# Nanobody variants against a bacterial polyketide cyclase family protein

The target is a bacterial polyketide cyclase/dehydrase/lipid transport protein.

Target sequence: MATHEARTLQISIQRSWRDVYDYASIPENLPEWASGLTSALQRSGDEWLADSPAGKLRLRFAPPNKLGVLDHWVITETGEKVYIPLRVVANGENSEVTFTLFRLPGMDDEKFTADAAWVMRDLQKLKDVLEVQLIE

Starting nanobody, numbered sequentially along its chain: EVQLVESGGGLVQPGGSLTLSCAASGFTFSYQVMAWYRQAPGKKRELVAGILFVGFENYMDSVKGRFTISRDNAKNSVYLQMNSLRAEDTAVYYCAAIPDQRTKKWYWGQGTLVTVSS

In silico complex, binder last:
Amino acid sequence: MATHEARTLQISIQRSWRDVYDYASIPENLPEWASGLTSALQRSGDEWLADSPAGKLRLRFAPPNKLGVLDHWVITETGEKVYIPLRVVANGENSEVTFTLFRLPGMDDEKFTADAAWVMRDLQKLKDVLEVQLIE
Amino acid sequence: EVQLVESGGGLVQPGGSLTLSCAASGFTFSYQVMAWYRQAPGKKRELVAGILFVGFENYMDSVKGRFTISRDNAKNSVYLQMNSLRAEDTAVYYCAAIPDQRTKKWYWGQGTLVTVSS
């Protein structure tokens, strides 16, 4: 089997998709809504460095684009890479943000469900930030 | 009040196995990055393993393939399964978390001693 089990997670945000993209595409904003980062991001070449309780992380982000692509990659100290397939599209005058969650090898149902809940918590934080207009 | 309480340490022979537990309270457990650290006498505290977001687990090189971190959200607990133990794994093991992203305050348990000796 070449494919993993996948689950689409989504949230509606009552802001234009451009507003959502303009905020979420800026790497420095990531610690404001994504869980698990303990410091501001520090730029290092084409990557960003962040701290977490589980060690230092490197992050790479999709290049700026007009297609609502918010993809990024989280890279551990050992070089293992986690792909974050995050997208925003228009939903009427507002937005739909989607995340495709994949079941990684060895992941049981409990762990997969817990990951889905983690993603939904972060998407809710993104919604909360954007809908109360806390963007600086 | 955030509390982290480790248990399961003890004396074990080289090649043996041990399971450490960390019971957490005072924060919303299921959405937190959790980690195990260890400190041998005269050494700095070092990361052993962590559970990251999106199911990703991070391990220091010397324990990769031997140790497994896991969590049980129903019991508010994180575990460290340690297999193929070696003398260099002897240390006090600590559970760690940063429950509030805004304050970024580290919380640690009291530690549990693991001794690997023949």

All structures and outcomes here come from computed predictions, not from measurements.

## Trial 1: F56Q+I98T

Each trial edits the template, the best design so far, initially the starting nanobody. Binder Phe56 in CDR2 rests against target Thr76, Glu80 and Val82, and Ile98 in CDR3 against target Thr38 and Pro53. Is F56Q+I98T a gain or a loss for predicted binding?

Seemingly a large loss, so neither edit is kept. No reliable pose emerges. Losing hydrophobic packing may be responsible, but neither edit can be blamed alone.

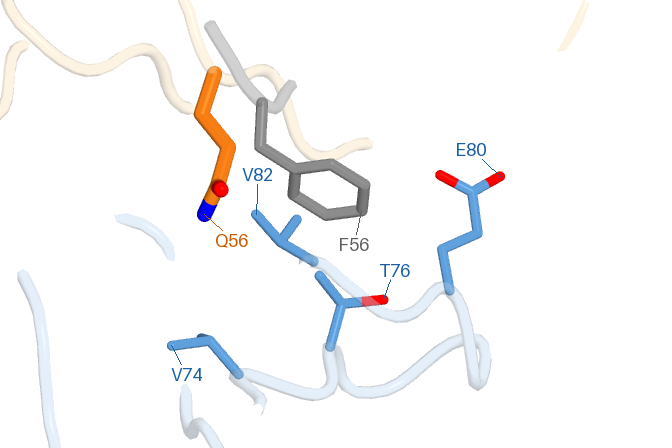
F56Q laid onto the template's pose, with the old side chain gray, the new one orange, and target Val74, Thr76, Glu80 and Val82 blue. In every panel, a dashed line is a polar contact in that particular model; the description keeps to bonds found in a majority of the models.

## Trial 2: Q101Y

Gln101 in the binder's CDR3 touches target Ser35. Does Q101Y make the modelled association less stable?

Yes, it does, and Gln101 stays. The variant cannot be placed with confidence, so contacts offer no explanation.

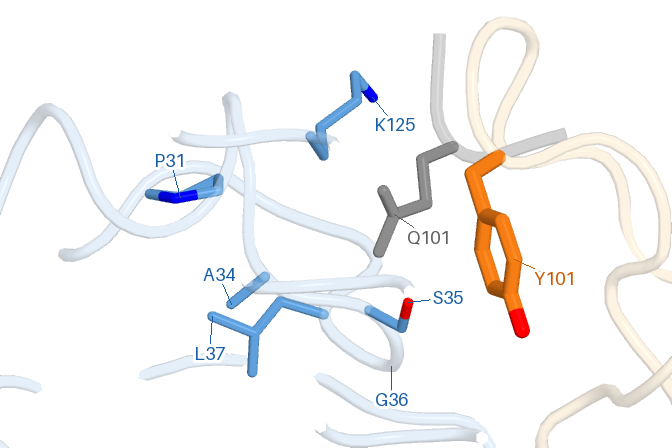
Q101Y near target Ser35, Gly36 and Leu37.

## Trial 3: F53Y

Binder Phe53 in CDR2 lies against target Val74 and Trp118. What's the verdict on F53Y?

Favourable: predicted binding improves, and this variant becomes the template. Tyr53 contacts Trp118 and Val119 on a target helix. The hydroxyl may suit these partly polar surroundings while the ring preserves aromatic packing.

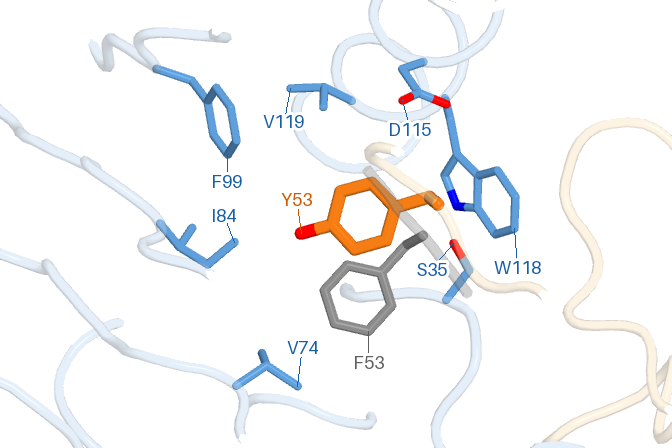
F53Y among target Val74, Trp118 and Val119.

## Trial 4: F56Y+N58S

In CDR2, binder Phe56 now touches target Val74, Thr76, Lys81 and Val82, while Asn58 hydrogen-bonds to the backbone of target Ala54. If built, would F56Y+N58S be expected to bind better than the template?

Most likely, yes, and both edits carry forward. Tyr56 meets target Val82 and Leu104, and Ser58 only grazes target Thr78 and Glu80. Binder Ala35 takes over from Leu52 against target Ala54. Binder Tyr53 reaches target Phe99 and hydrogen-bonds to Asp122. This resettling may explain the gain, which belongs to the pair.

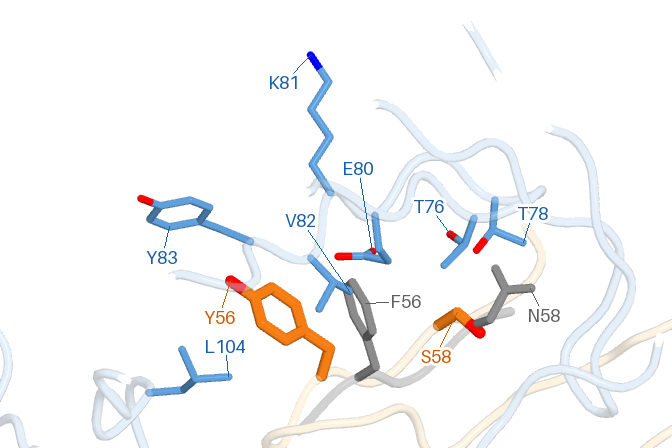
F56Y+N58S with target Thr78, Glu80, Val82 and Leu104.

## Trial 5: A96P

Binder Ala96, at the base of CDR3, scarcely reaches target Pro53. Does A96P undermine the template's predicted binding?

No, it roughly keeps pace, though it is not adopted. Proline makes equally little contact, which may be why it is tolerated. Among nearby rearrangements, binder Tyr53 switches its hydrogen bond from target Asp122 to His72.

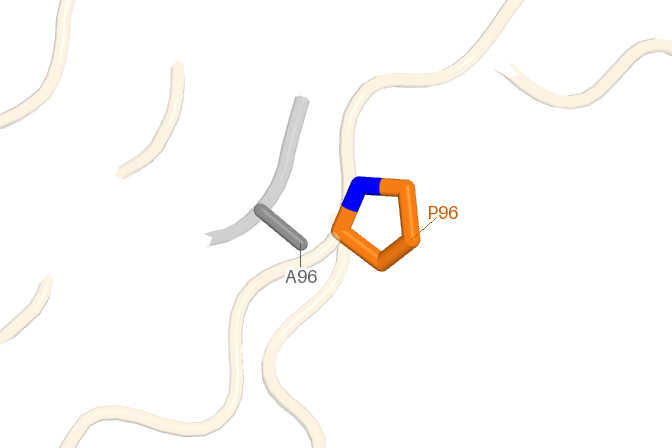
A96P, with no target residue close enough to draw.

## Trial 6: W106L

Binder Trp106 in CDR3 leans on target Ser52 and Pro53. Is W106L a gain or a loss for computed binding?

Seemingly a large gain, and it joins the template. Leu106 sits against target Thr38 and Pro53, while binder Leu47, Ser58 and Ile98 gain packing with target Glu77, Thr78 and Gly36, respectively. A smaller hydrophobic side chain probably lets the binder settle closer to these target loops.

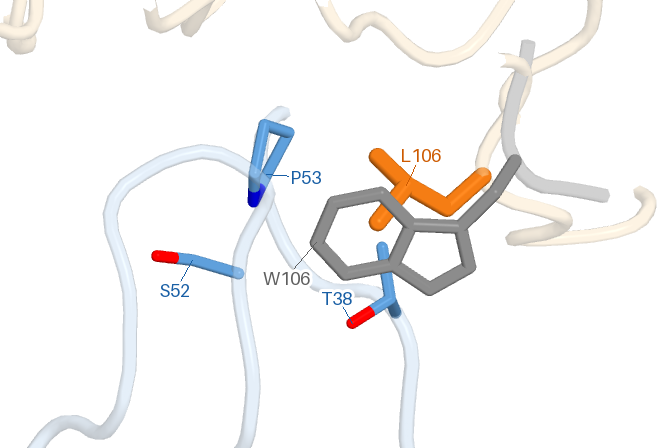
W106L beside target Thr38, Ser52 and Pro53.

## Trial 7: Q32R

Binder Gln32 in CDR1 only brushes target Trp118. Does Q32R destabilize the predicted complex?

Yes, greatly, so it is dropped. Arginine also makes little contact, but binder Tyr31 loses target Ala117 and its backbone hydrogen bond to Trp118. Binder Val33 loses that tryptophan too. Accommodating a long, charged side chain may displace its neighbours.

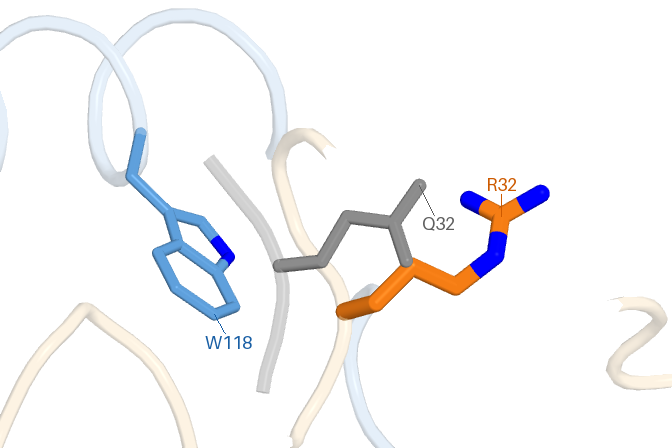
Q32R near target Trp118.

## Trial 8: L106V

Binder Leu106 nestles against target Thr38 and Pro53. What's the verdict on L106V?

Unfavourable, with much weaker predicted binding, so leucine stays. Valine loses target Pro53 and hardly reaches Thr38. Together with the tryptophan result, this suggests a narrow size preference, with valine too short and tryptophan too bulky.

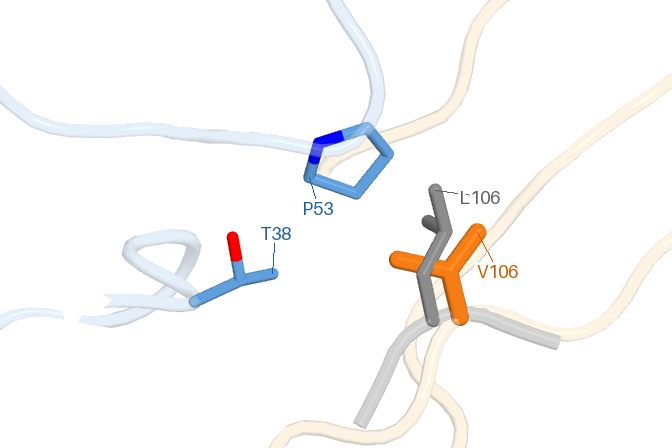
L106V with target Thr38 and Pro53.

## Trial 9: A97L

Binder Ala97 in CDR3 makes marginal contact with target Pro53. Would an A97L variant be expected to outbind the template?

Probably not; it would fall far short, and is set aside. There is no dependable pose to inspect, so crowding at the loop's base is only a guess.

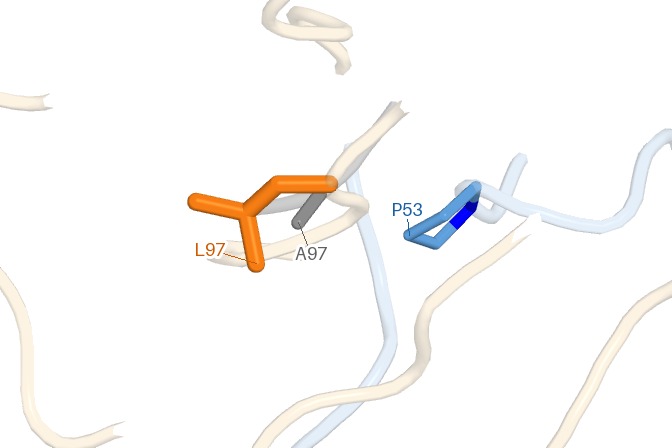
A97L laid onto the template's pose near target Pro53.

## Trial 10: Y31M

Binder Tyr31 in CDR1 lies along target Ala117, Trp118 and Arg121, its backbone hydrogen-bonded to Trp118. Does Y31M undermine the template's modelled binding?

Yes, it does, and tyrosine remains. Methionine touches the same residues, but the backbone bond moves to target Arg121, and binder Leu47 and Ser58 lose target Glu77 and Thr78. A flat ring may brace against this helix better than a flexible chain.

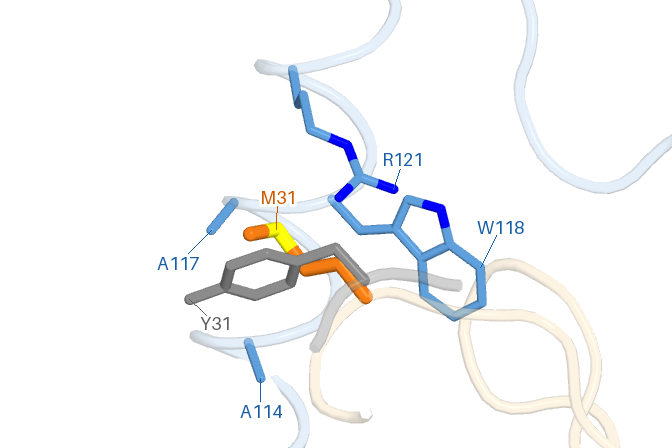
Y31M alongside target Ala117, Trp118 and Arg121.

## Trial 11: V54K

Binder Val54 in CDR2 contacts target Phe99 and Leu101. Does V54K count as a gain or a loss for predicted binding?

Seemingly a heavy loss, leaving the template unchanged. Lysine meets target Phe99 and Val119, the pose shifts, and binder Tyr31 and Leu47 lose contacts. Placing a charge in this hydrophobic patch is probably costly.

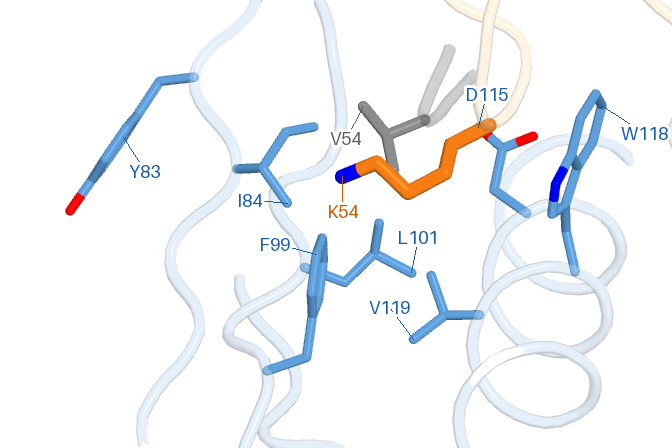
V54K among target Phe99, Leu101 and Val119.

## Trial 12: V33M+I51W

Binder Val33 in CDR1 touches target Gly36, Pro53 and Trp118, whereas Ile51 in CDR2 has no consistent target partner. Does V33M+I51W make the computed association less stable?

Yes, stability falls, and neither edit is kept. Met33 loses target Gly36, Trp51 reaches target Lys111 and Trp118, and packing at target Glu77 and Thr78 is lost. Added bulk may unseat the binder, though the edits' effects cannot be separated.

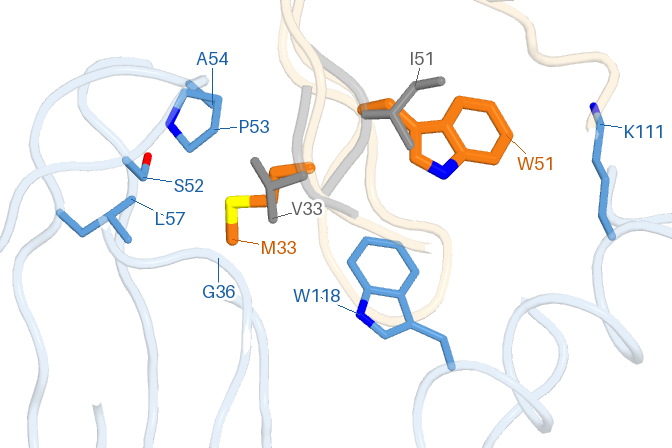
V33M+I51W with target Gly36, Pro53, Lys111 and Trp118.

## Trial 13: A96R

Binder Ala96 still just skims target Pro53. What's the verdict on A96R?

Strongly unfavourable for predicted binding, so alanine stays. Arginine does pack against Pro53, but binder Tyr31 loses its backbone bond, and binder Leu47 and Leu52 lose target Glu77 and Glu80. Since compact proline is tolerated in an earlier template, length or charge is the likely problem.

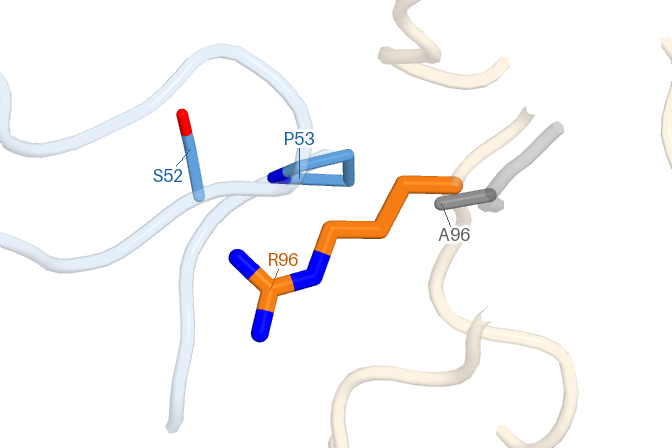
A96R beside target Ser52 and Pro53.

## Trial 14: Y53R

Binder Tyr53 now sits among target Ile84, Phe99, Trp118 and Val119 and hydrogen-bonds to Asp122. If built, would Y53R beat the template at binding?

Probably not; it is predicted to fall far short and is discarded. Arginine forms a salt bridge with target Asp115 but gives up Ile84 and Asp122, and binder Tyr31 and Tyr37 lose hydrogen bonds. An ion pair apparently cannot replace the ring's fit.

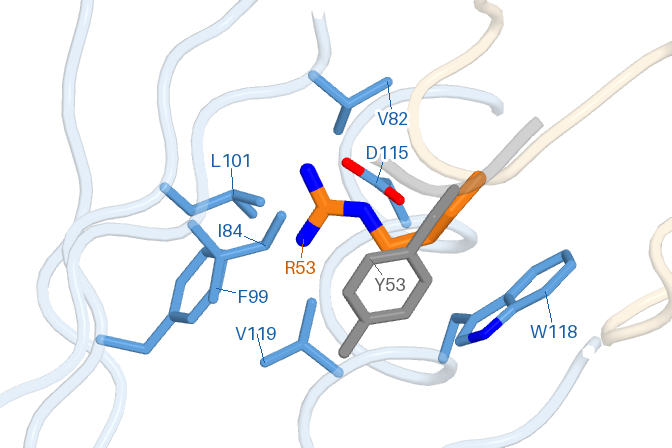
Y53R among target Ile84, Phe99, Asp115 and Trp118.

## Trial 15: L52R

Binder Leu52 in CDR2 rests on target Thr76 and Glu80. Does L52R undermine the template's predicted hold?

Yes, severely, and leucine is retained. In a shifted pose, arginine touches target Arg18 and forms salt bridges with Asp19 and Asp22, while binder Tyr31, Val33 and Ala35 lose contacts. The long, charged side chain probably fits the original site poorly.

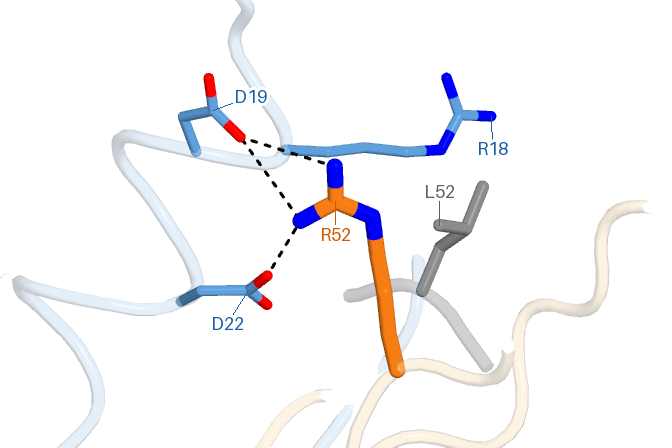
L52R near target Arg18, Asp19 and Asp22, with the old binder laid onto the new pose.

## Trial 16: Y53K

Binder Tyr53 combines hydrophobic packing around target Phe99 and Trp118 with a hydrogen bond to Asp122. Is Y53K a gain or a loss for modelled binding?

Seemingly a loss, so the template stands. Lysine makes a salt bridge with target Asp122 and keeps Trp118, but loses Ile84, Phe99 and Val119. Holding on to Asp122 may be why it costs less than arginine.

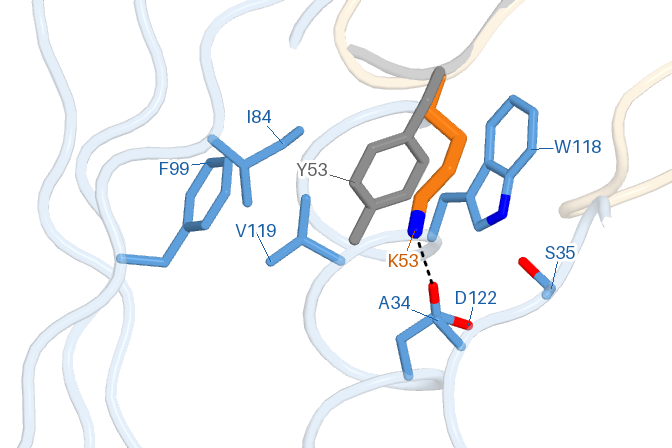
Y53K with target Phe99, Trp118 and Asp122.

## Trial 17: V54F

Binder Val54 sits against Phe99 and Leu101 on a target strand. Does V54F make the predicted association less stable?

Yes, much less, and valine stays. Phenylalanine adds target Val82, Ile84 and Val119 to those contacts, but binder Tyr53 loses target Ile84 and Phe99. The neighbouring rings probably compete for the same space.

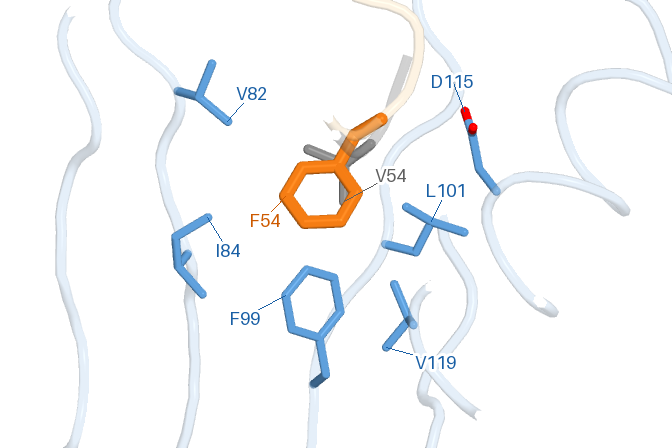
V54F among target Val82, Ile84, Phe99, Leu101 and Val119.

## Trial 18: S58K

Binder Ser58 touches Thr78 in a target loop. What's the verdict on S58K?

Unfavourable, with far weaker predicted binding, and the edit is dropped. Lysine may be too long here, but there is no trustworthy pose to confirm it.

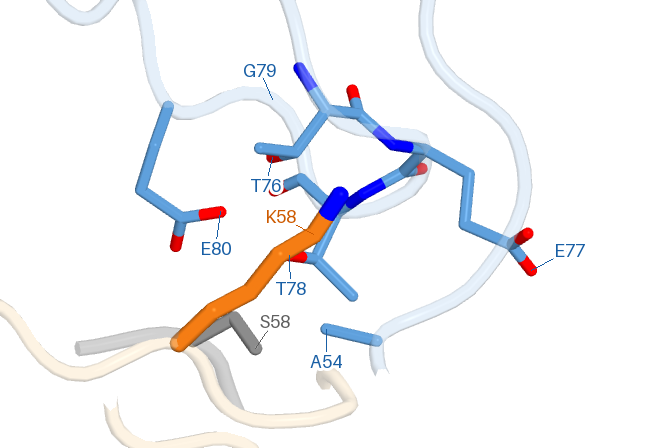
S58K laid onto the template's pose near target Thr76, Glu77, Thr78 and Glu80.

## The final design and what the target wants

The best design is the trial 6 variant, carrying F53Y+F56Y+N58S+W106L. It has a confidently modelled interface and is predicted to bind far better than the start.

Final sequence: EVQLVESGGGLVQPGGSLTLSCAASGFTFSYQVMAWYRQAPGKKRELVAGILYVGYESYMDSVKGRFTISRDNAKNSVYLQMNSLRAEDTAVYYCAAIPDQRTKKLYWGQGTLVTVSS

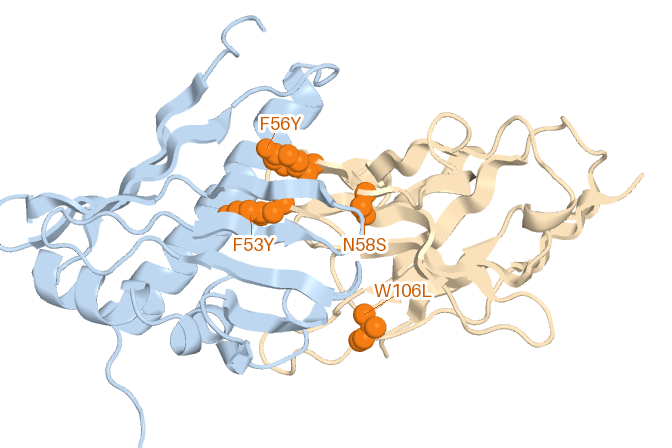
The final complex, with the target pale blue, the binder pale orange and side chains that differ from the start as orange spheres.

The predictions favour a CDR2 that fits the target's hydrophobic strand residues and adjoining helix. Binder position 53 does best with tyrosine, which offers both a ring and a hydrogen bond to target Asp122. Beside it, the binder does best with leucine at 52 and a small hydrophobic valine at 54, while Tyr56 and Ser58 are favoured as a pair.

Elsewhere, the predictions favour aromatic binder Tyr31 along the target's Trp118 helix, mid-sized hydrophobic Leu106 against target Thr38 and Pro53, and compact residues at binder positions 96 and 97. They disfavour arginine or lysine at every position tried, even when salt bridges form, and extra bulk that wins local contacts at the expense of the surrounding interface.